A binder for this site has to fit against small helical residues, alanine, glycine and serine, while accommodating the long, positively charged lysines and arginines around them. The target is a DUF3489 domain-containing protein from Rhodobacterales, and the binder is a 119-residue nanobody.

Target sequence: MSKRKQTKIDKVQHLLRRPSGASLEALCKATGWQPHSVRAALSGLRKKGVTIERRTSDKPNGPSTYHLAAGTGEAS

Starting nanobody: QVKLQESGGGLVQPGESLTLSCAVSVRISSLAAIGWYRQAPGKQREMVASIFADGYIEYLDSVKGRFTVSRDNTKNTVKLQMNSLKPEDTAIYYCNAILLSDYNLYFYWGQGTQVTVSS

In silico complex, binder last:
Amino acid sequence: MSKRKQTKIDKVQHLLRRPSGASLEALCKATGWQPHSVRAALSGLRKKGVTIERRTSDKPNGPSTYHLAAGTGEAS
Amino acid sequence: QVKLQESGGGLVQPGESLTLSCAVSVRISSLAAIGWYRQAPGKQREMVASIFADGYIEYLDSVKGRFTVSRDNTKNTVKLQMNSLKPEDTAIYYCNAILLSDYNLYFYWGQGTQVTVSS
């Protein structure tokens, strides 16, 4: 019985589900992708209908984090 | 299968301009990203300019202010306007497309077009 392999896109979505989300740097480290490839992945997921929120840091010059939108209880 | 064909390369003097063009075999709006990479002899291929599906554009720092990438979705082309060219810009320039499909990224490349800036 074969096991379906986790893709790098699966890793991205997994990180984005965390309450803390993920910065661009964290996504690069987790996937081994360069920043432009991570940006392409996020853009592609949005185009396929995945709702990804970008949240700005509370700190000046802090990195933004990306999050999957909350489920039914927090929608809208 | 995404097919990409570059044109517009050539030999120029420092300070001159060139416009590269890339014909794309699929609707550009269906891609996660479309853009340009370059590779100089003995160096790794590097991203020069990319347009992402959400409209964000990224440039290599050393070309910011000199290069402009644009797309024409009607003609299915992407262009790179290269101004104020320097010998350091000498490289093979490749058109690149990134497709998100089946939970994976797929990368497609053209054959490349040579840009040579005389020293």
């Amino acid at each position: 019985m074969s096991k379906r392999k986790q893709t790098k896109i699966d890793k991205v979505q997994h990180l984005l589900r965390r309450p803390s989300g993920a910065s661009l740097e964290a996504l690069c480290k987790a996937t081994g992708w360069q920043p432009h490839s991570v940006r392409a992945a996020l853009s592609g997921l949005r185009k396929k209908g995945v709702t990804i929120e970008r949240r700005t840091s509370d700190k000046p010059n802090g990195p933004s984090t990306y999050h999957l939108a909350a489920g039914t209880g927090e929608a809208s | 299968q995404v097919k990409l064909q570059e044109s517009g390369g050539g030999l120029v003097q420092p300070g001159e301009s060139l416009t590269l063009s890339c014909a794309v075999s699929v609707r550009i709006s269906s891609l996660a990203a479309i853009g340009w990479y370059r590779q100089a002899p003995g160096k790794q291929r590097e991203m020069v300019a990319s347009i992402f599906a959400d409209g964000y554009i990224e440039y290599l720092d050393s070309v910011k202010g000199r290069f402009t990438v644009s797309r024409d979705n009607t003609k299915n082309t992407v262009k790179l306007q290269m101004n104020s060219l320097k010998p350091e810009d000498t490289a093979i320039y490749y058109c690149n497309a990134i497709l998100l499909s089946d939970y994976n990224l797929y990368f497609y490349w053209g054959q490349g077009t040579q840009v040579t800036v005389s020293s």

All structures and binding effects described here are computed predictions, and none has been measured. Numbering is sequential along each chain, with no antibody scheme applied.

At the start, the binder's CDR2 lies along the target from H36 to K47, with framework residues Y37 and M47 against target H36. CDR3 reaches target T7, I9 and W33 as well as the helix from S37 to K48. Each trial alters the best design so far, called the parent, and is compared with it.

## Trial 1: Positions 100 and 103

Adding L100->I and Y103->D to the binder should make binding weaker. In the parent, L100 sits among target I9, G44, L45 and K48, while Y103 rests on target I9 and makes a backbone hydrogen bond to T7. The variant cannot be placed reliably on the target, so its contacts are unknown, and neither CDR3 change can be blamed alone. The parent stays.

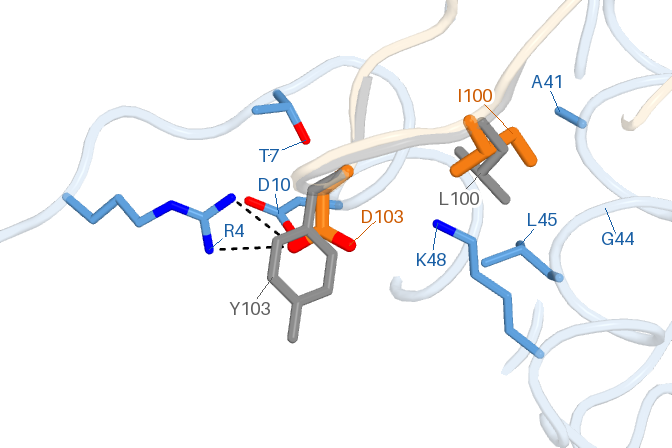
L100->I and Y103->D near target T7, G44, L45 and K48, with old side chains in gray, new ones in orange and target residues in blue. The close-ups each come from a single predicted structure, whose polar contacts are dashed; some don't hold up in repeat predictions, and the text doesn't count them.

## Trial 2: Position 57

Introduce I57->L and what you get is no real shift in predicted binding. Neither isomer makes a lasting contact with the target from this CDR2 position, which probably explains the indifference. The binder keeps I57.

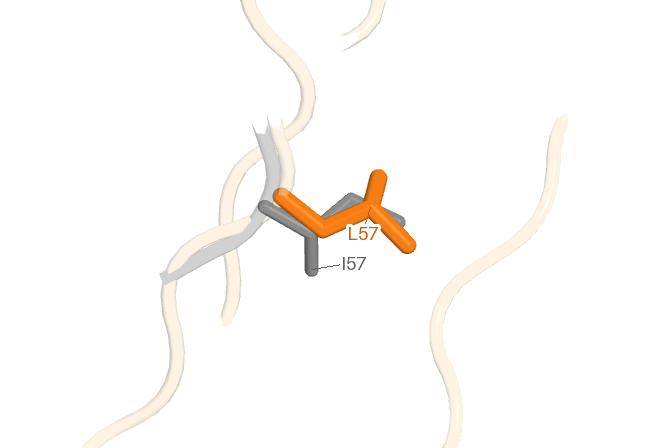
I57->L, with no target residue near enough to be drawn.

## Trial 3: Positions 52 and 101

Here F52->V with S101->G raises predicted binding. In CDR2, F52 covers target H36, R39 and A40, whereas the smaller valine leaves H36 and meets R39, A40 and S43. In CDR3, S101 has no steady partner, and glycine only grazes target I9 and K48.

Nearby, binder Y103 exchanges its bond to target T7 and its packing on I9 for a hydrogen bond between its backbone and that of I9. Glycine's flexibility may permit this adjustment, but the two changes are not tested separately. Both pass into the new parent.

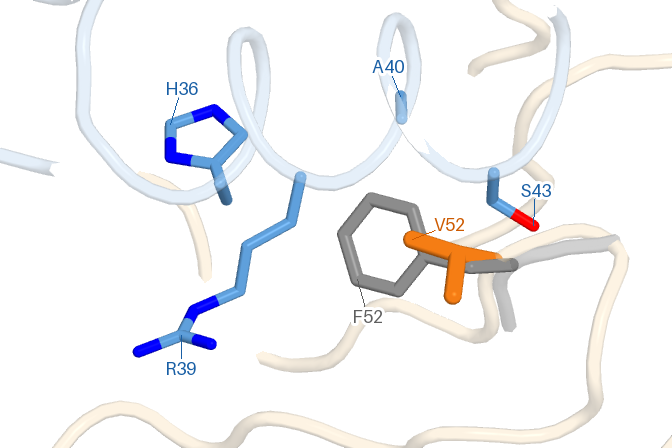
F52->V beside target H36, R39, A40 and S43.

## Trial 4: Position 104

Adding N104->H should make predicted binding much weaker. The asparagine only brushes target K8, I9 and W33, and histidine retains just a slight touch on I9. However, neighboring binder Y103 loses its backbone bond with target I9, suggesting that position 104 helps set the shape of CDR3 despite making little contact itself. N104 is retained.

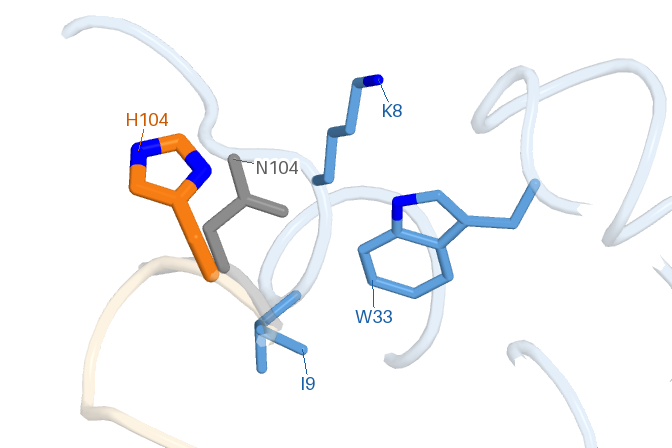
N104->H near target K8, I9 and W33.

## Trial 5: Positions 103 and 104

Introduce Y103->D with N104->G and what you get is a decline in computed binding. Aspartate still lies against target T7, as tyrosine does, but the backbone bond with I9 disappears. Glycine keeps only a faint contact with target I9. Binder A53 gains packing on target K47, apparently too little to offset a less well anchored CDR3. Neither change is kept.

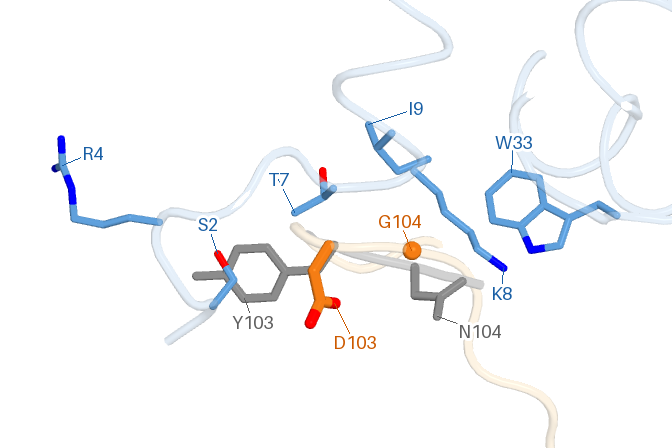
Y103->D and N104->G with target T7, K8, I9 and W33.

## Trial 6: Position 52

Here V52->Y lowers predicted binding. Tyrosine preserves valine's contacts with target R39 and A40 but gives up S43, and binder M47 comes away from target H36. The large ring probably fits this stretch of helix less well and disturbs the adjacent framework contact. Valine stays in the parent.

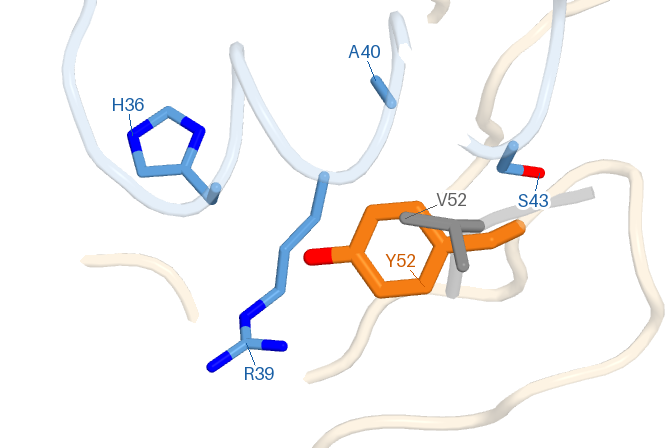
V52->Y beside target H36, R39, A40 and S43.

## Trial 7: Position 100

Adding L100->K to the binder is expected to make binding far weaker. Leucine occupies a largely nonpolar patch formed by target I9, G44, L45 and K48. Lysine would bring a positive charge into that patch, next to the target's own K48. This is a plausible cause, though the variant has no dependable pose in which to check it. L100 remains.

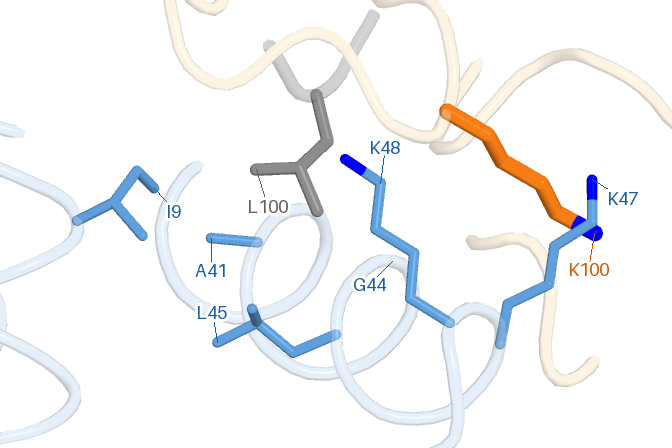
L100->K laid onto the parent's pose, among target I9, G44, L45 and K48.

## Trial 8: Positions 52 and 53

Introduce V52->L with A53->V and what you get is an improvement in modelled binding. Leucine meets the same target residues as valine: R39, A40 and S43. V53 loses alanine's backbone hydrogen bond to target S43, but still rests on that residue and extends to K47. Binder L100 also gains a backbone hydrogen bond to target K48.

Slightly larger aliphatic groups may fill the space along the helix more completely, although the share of each is unknown. Both changes are carried forward.

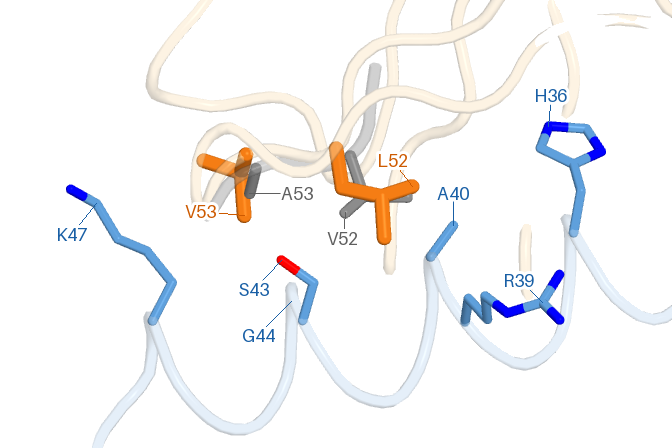
V52->L and A53->V along target R39, A40, S43 and K47.

## Trial 9: Positions 98 and 105

Here I98->S with L105->A sharply lowers predicted binding. In the parent, I98 covers target A40, and L105 lies against target W33, S37 and A41. With both shortened, the nanobody adopts a different pose, in which S98 hydrogen-bonds to target H14 and A105 touches target Q13. The pair's hydrophobic bulk seems to hold CDR3 on the original site, and the parent is retained.

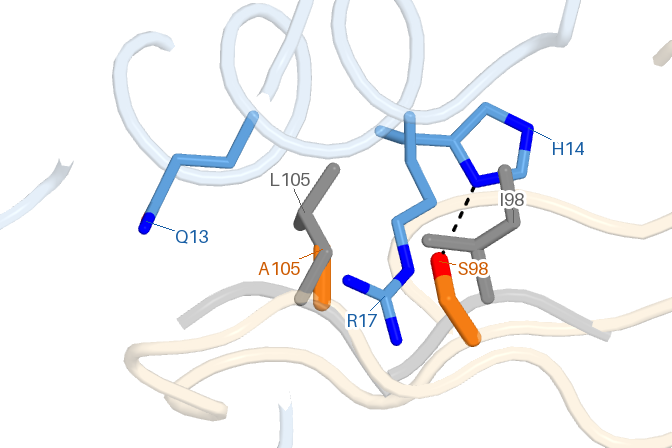
I98->S and L105->A near target Q13, H14 and R17, with the parent laid onto the new pose.

## Trial 10: Position 50

Adding S50->G should make predicted binding tighter. The CDR2 serine presses against target H36, while glycine hardly reaches it, and binder L100 loses its backbone bond to target K48. These losses do not explain a gain, though removing the side chain may give the histidine more room. G50 becomes part of the parent.

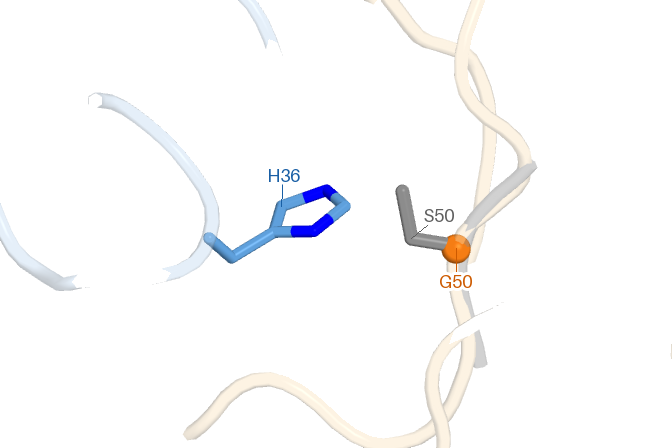
S50->G next to target H36.

## Trial 11: Position 52

Introduce L52->M and what you get is a drop in expected binding. Methionine keeps leucine's contacts with target R39, A40 and S43 and adds H36, while binder N104 loses its packing on target K8. Longer reach brings no net benefit, perhaps because a flexible chain costs more to hold in place. Leucine stays.

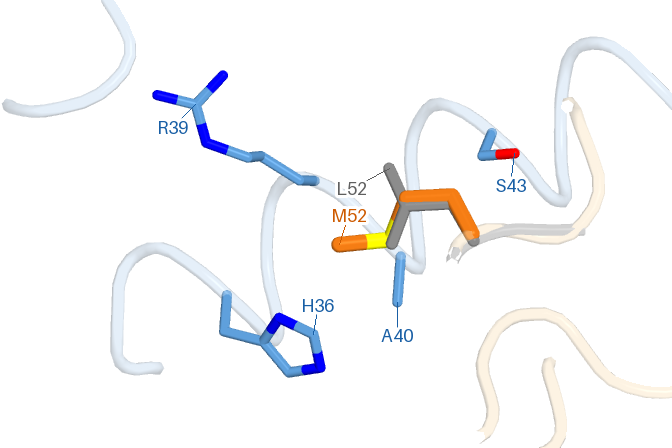
L52->M beside target H36, R39, A40 and S43.

## Trial 12: Positions 32 and 103

Here A32->N with Y103->R greatly lowers computed binding. In CDR1, A32 sits against target A40, whereas asparagine only skims A40 and G44. R103 keeps contact with target T7, hydrogen-bonds to K5 and T7, and forms a salt bridge with D10. It also lies against the like-charged target R4 and lacks the backbone pairing that Y103 makes with target K8 and I9.

Binder I98 gains target S37, but L52 and V53 both lose target S43, and V53 also leaves target K47. The new polar bonds apparently cannot pay for this disruption, whichever change causes it. Both are dropped.

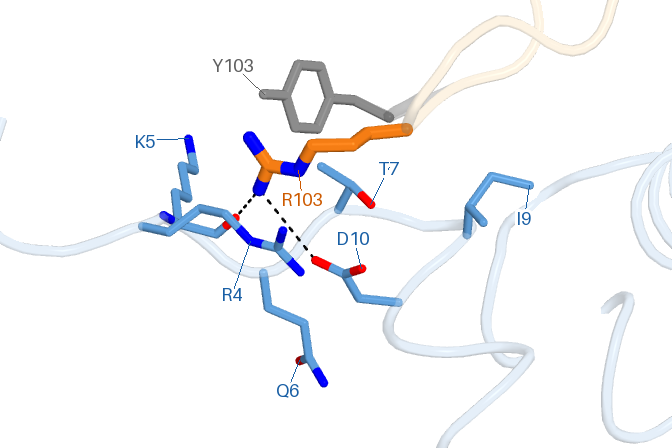
Y103->R among target R4, K5, T7, I9 and D10.

## Trial 13: Position 103

Adding Y103->I to the binder is predicted to make binding much weaker. Tyrosine rests on target T7 and pairs its backbone with K8 and I9. The isoleucine variant has no trustworthy placement, so contacts cannot explain the loss, but hydrophobic character alone appears insufficient here. The parent keeps Y103.

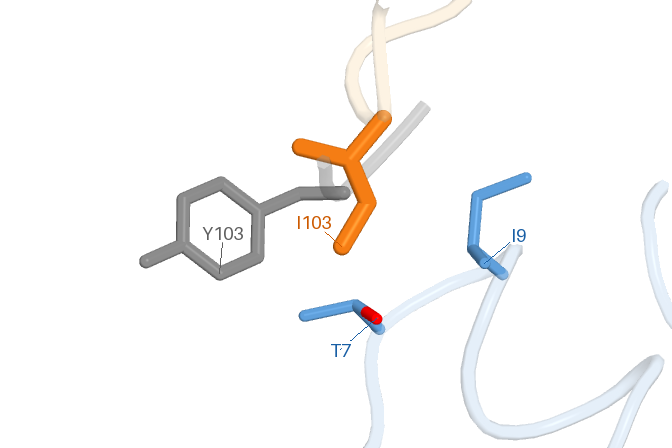
Y103->I laid onto the parent's pose, beside target T7 and I9.

## Trial 14: Positions 52 and 104

Introduce L52->Y with N104->G and what you get is a steep decline in predicted binding. Tyrosine trades target S43 for H36, and glycine gives up asparagine's packing on target K8 for a light touch on I9.

Binder Y37, V53 and D54 gain contacts with target H36, S43 and R46, respectively. Against that, binder E58 loses its hydrogen bond to target H36, and Y103 loses its backbone pairing with target K8 and I9. That pairing also fails in the earlier variants lacking N104, which suggests a role for the asparagine without clearing Y52. The parent stands.

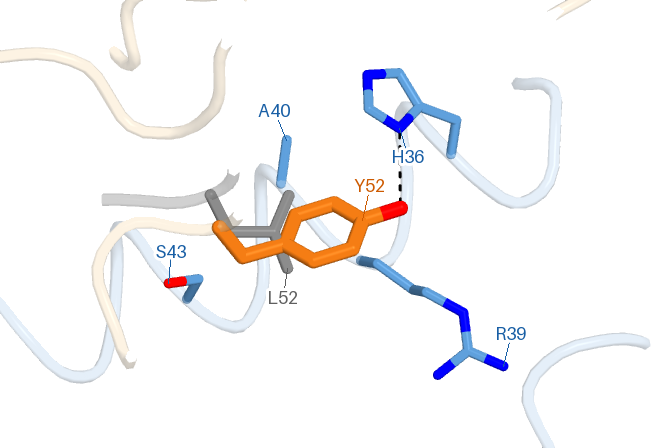
L52->Y beside target H36, R39, A40 and S43.

## Trial 15: Positions 50 and 52

Here G50->L with L52->F lowers modelled binding by a wide margin. Both larger side chains press on target H36, and phenylalanine also retains R39, A40 and S43. Binder Y37 replaces E58 as the hydrogen-bond partner of target H36, and V53 gains a backbone bond to target S43.

In CDR3, Y103 loses its backbone bond with target K8, and F107 leaves target S37. Crowding around the histidine may shift the wider interface. Neither change is adopted.

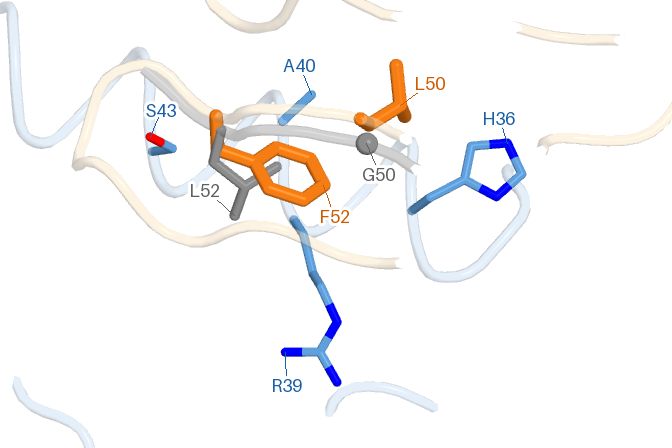
G50->L and L52->F with target H36, R39, A40 and S43.

## Trial 16: Position 102

Adding D102->L should leave predicted binding about the same. Aspartate makes only glancing contact with target I9 and K48, and leucine with I9 alone. This CDR3 position seems peripheral, with little to gain from either charge or hydrophobicity. D102 stays.

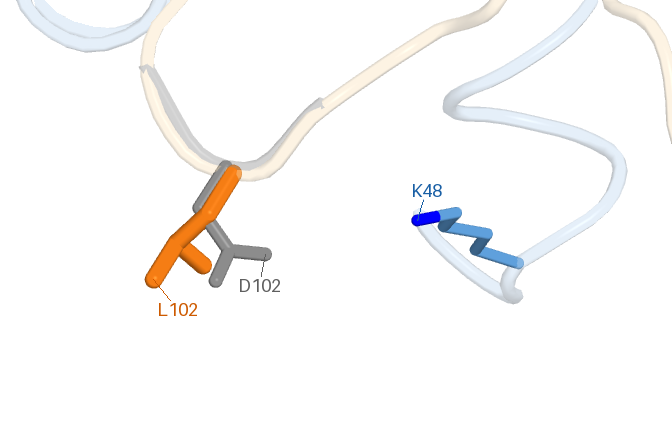
D102->L near target K48.

## Trial 17: Positions 29 and 52

Introduce S29->R with L52->I and what you get is weaker computed binding. Position 29 in CDR1 scarcely reaches target K47 with either side chain. Isoleucine keeps target R39 and A40 but swaps S43 for H36, while binder D54 gains packing on target S43. Either the altered branching or the added positive charge near a lysine could be responsible. The parent is unchanged.

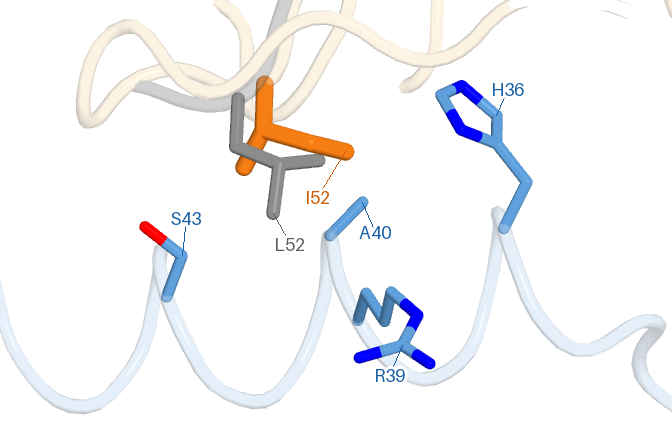
L52->I beside target H36, R39, A40 and S43.

## Trial 18: Positions 52 and 100

Here L52->Q with L100->K strongly lowers predicted binding. Polar side chains replace one leucine on target R39, A40 and S43 and another on target I9, G44, L45 and K48. No convincing pose emerges. Since L100->K is already very damaging alone, the effect of glutamine cannot be separated out. Both leucines stay.

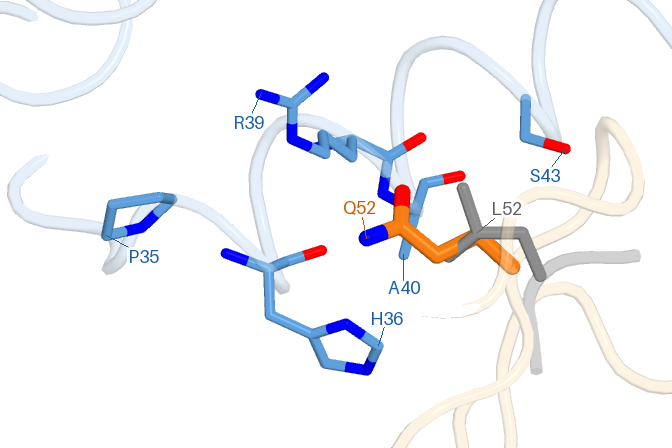
L52->Q laid onto the parent's pose, near target H36, R39, A40 and S43.

## The resulting design

The best design is the one from trial 10, which is predicted to bind far better than the start and has a confidently modelled interface. Its net changes are S50->G, F52->L, A53->V and S101->G.

Final sequence: QVKLQESGGGLVQPGESLTLSCAVSVRISSLAAIGWYRQAPGKQREMVAGILVDGYIEYLDSVKGRFTVSRDNTKNTVKLQMNSLKPEDTAIYYCNAILLGDYNLYFYWGQGTQVTVSS

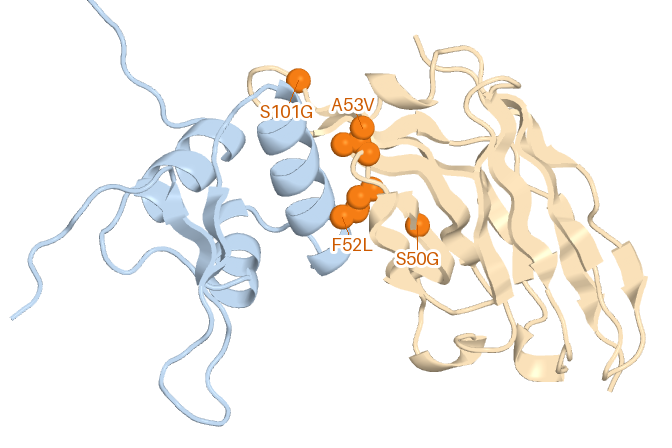
The whole final complex, with the target in pale blue, the binder in pale orange and side chains that differ from the start as orange spheres.

## What the target wants from a binder

The predictions favor moderately sized aliphatic side chains along the target helix. In CDR2, that means L52 on target R39, A40 and S43, V53 on target S43 and K47, and glycine at position 50 beside target H36. Around them, binder A32 meets target A40 and M47 meets target H36. Binder D54 hydrogen-bonds to target S43, and E58 bonds to target H36 and forms a salt bridge with R39, though neither acid is tested by substitution.

In CDR3, the predictions favor leucine at position 100 against target I9, G44, L45 and K48. They also favor hydrophobic bulk in the I98 and L105 pair, covering target W33, S37, A40 and A41, with binder F107 alongside. Y103 and N104 are worth preserving together, in a loop containing G101, because they appear to support backbone pairing with target K8 and I9.

The changes to avoid on this evidence are lysine at binder position 100, isoleucine at 103, histidine at 104, tyrosine or methionine at 52, enlarging 50 and 52 together, and shortening 98 and 105 together. Positions 57 and 102 tolerate leucine without a clear gain. Overall, the predictions favor close packing and an intact CDR3 backbone pairing over extra contacts gained at their expense.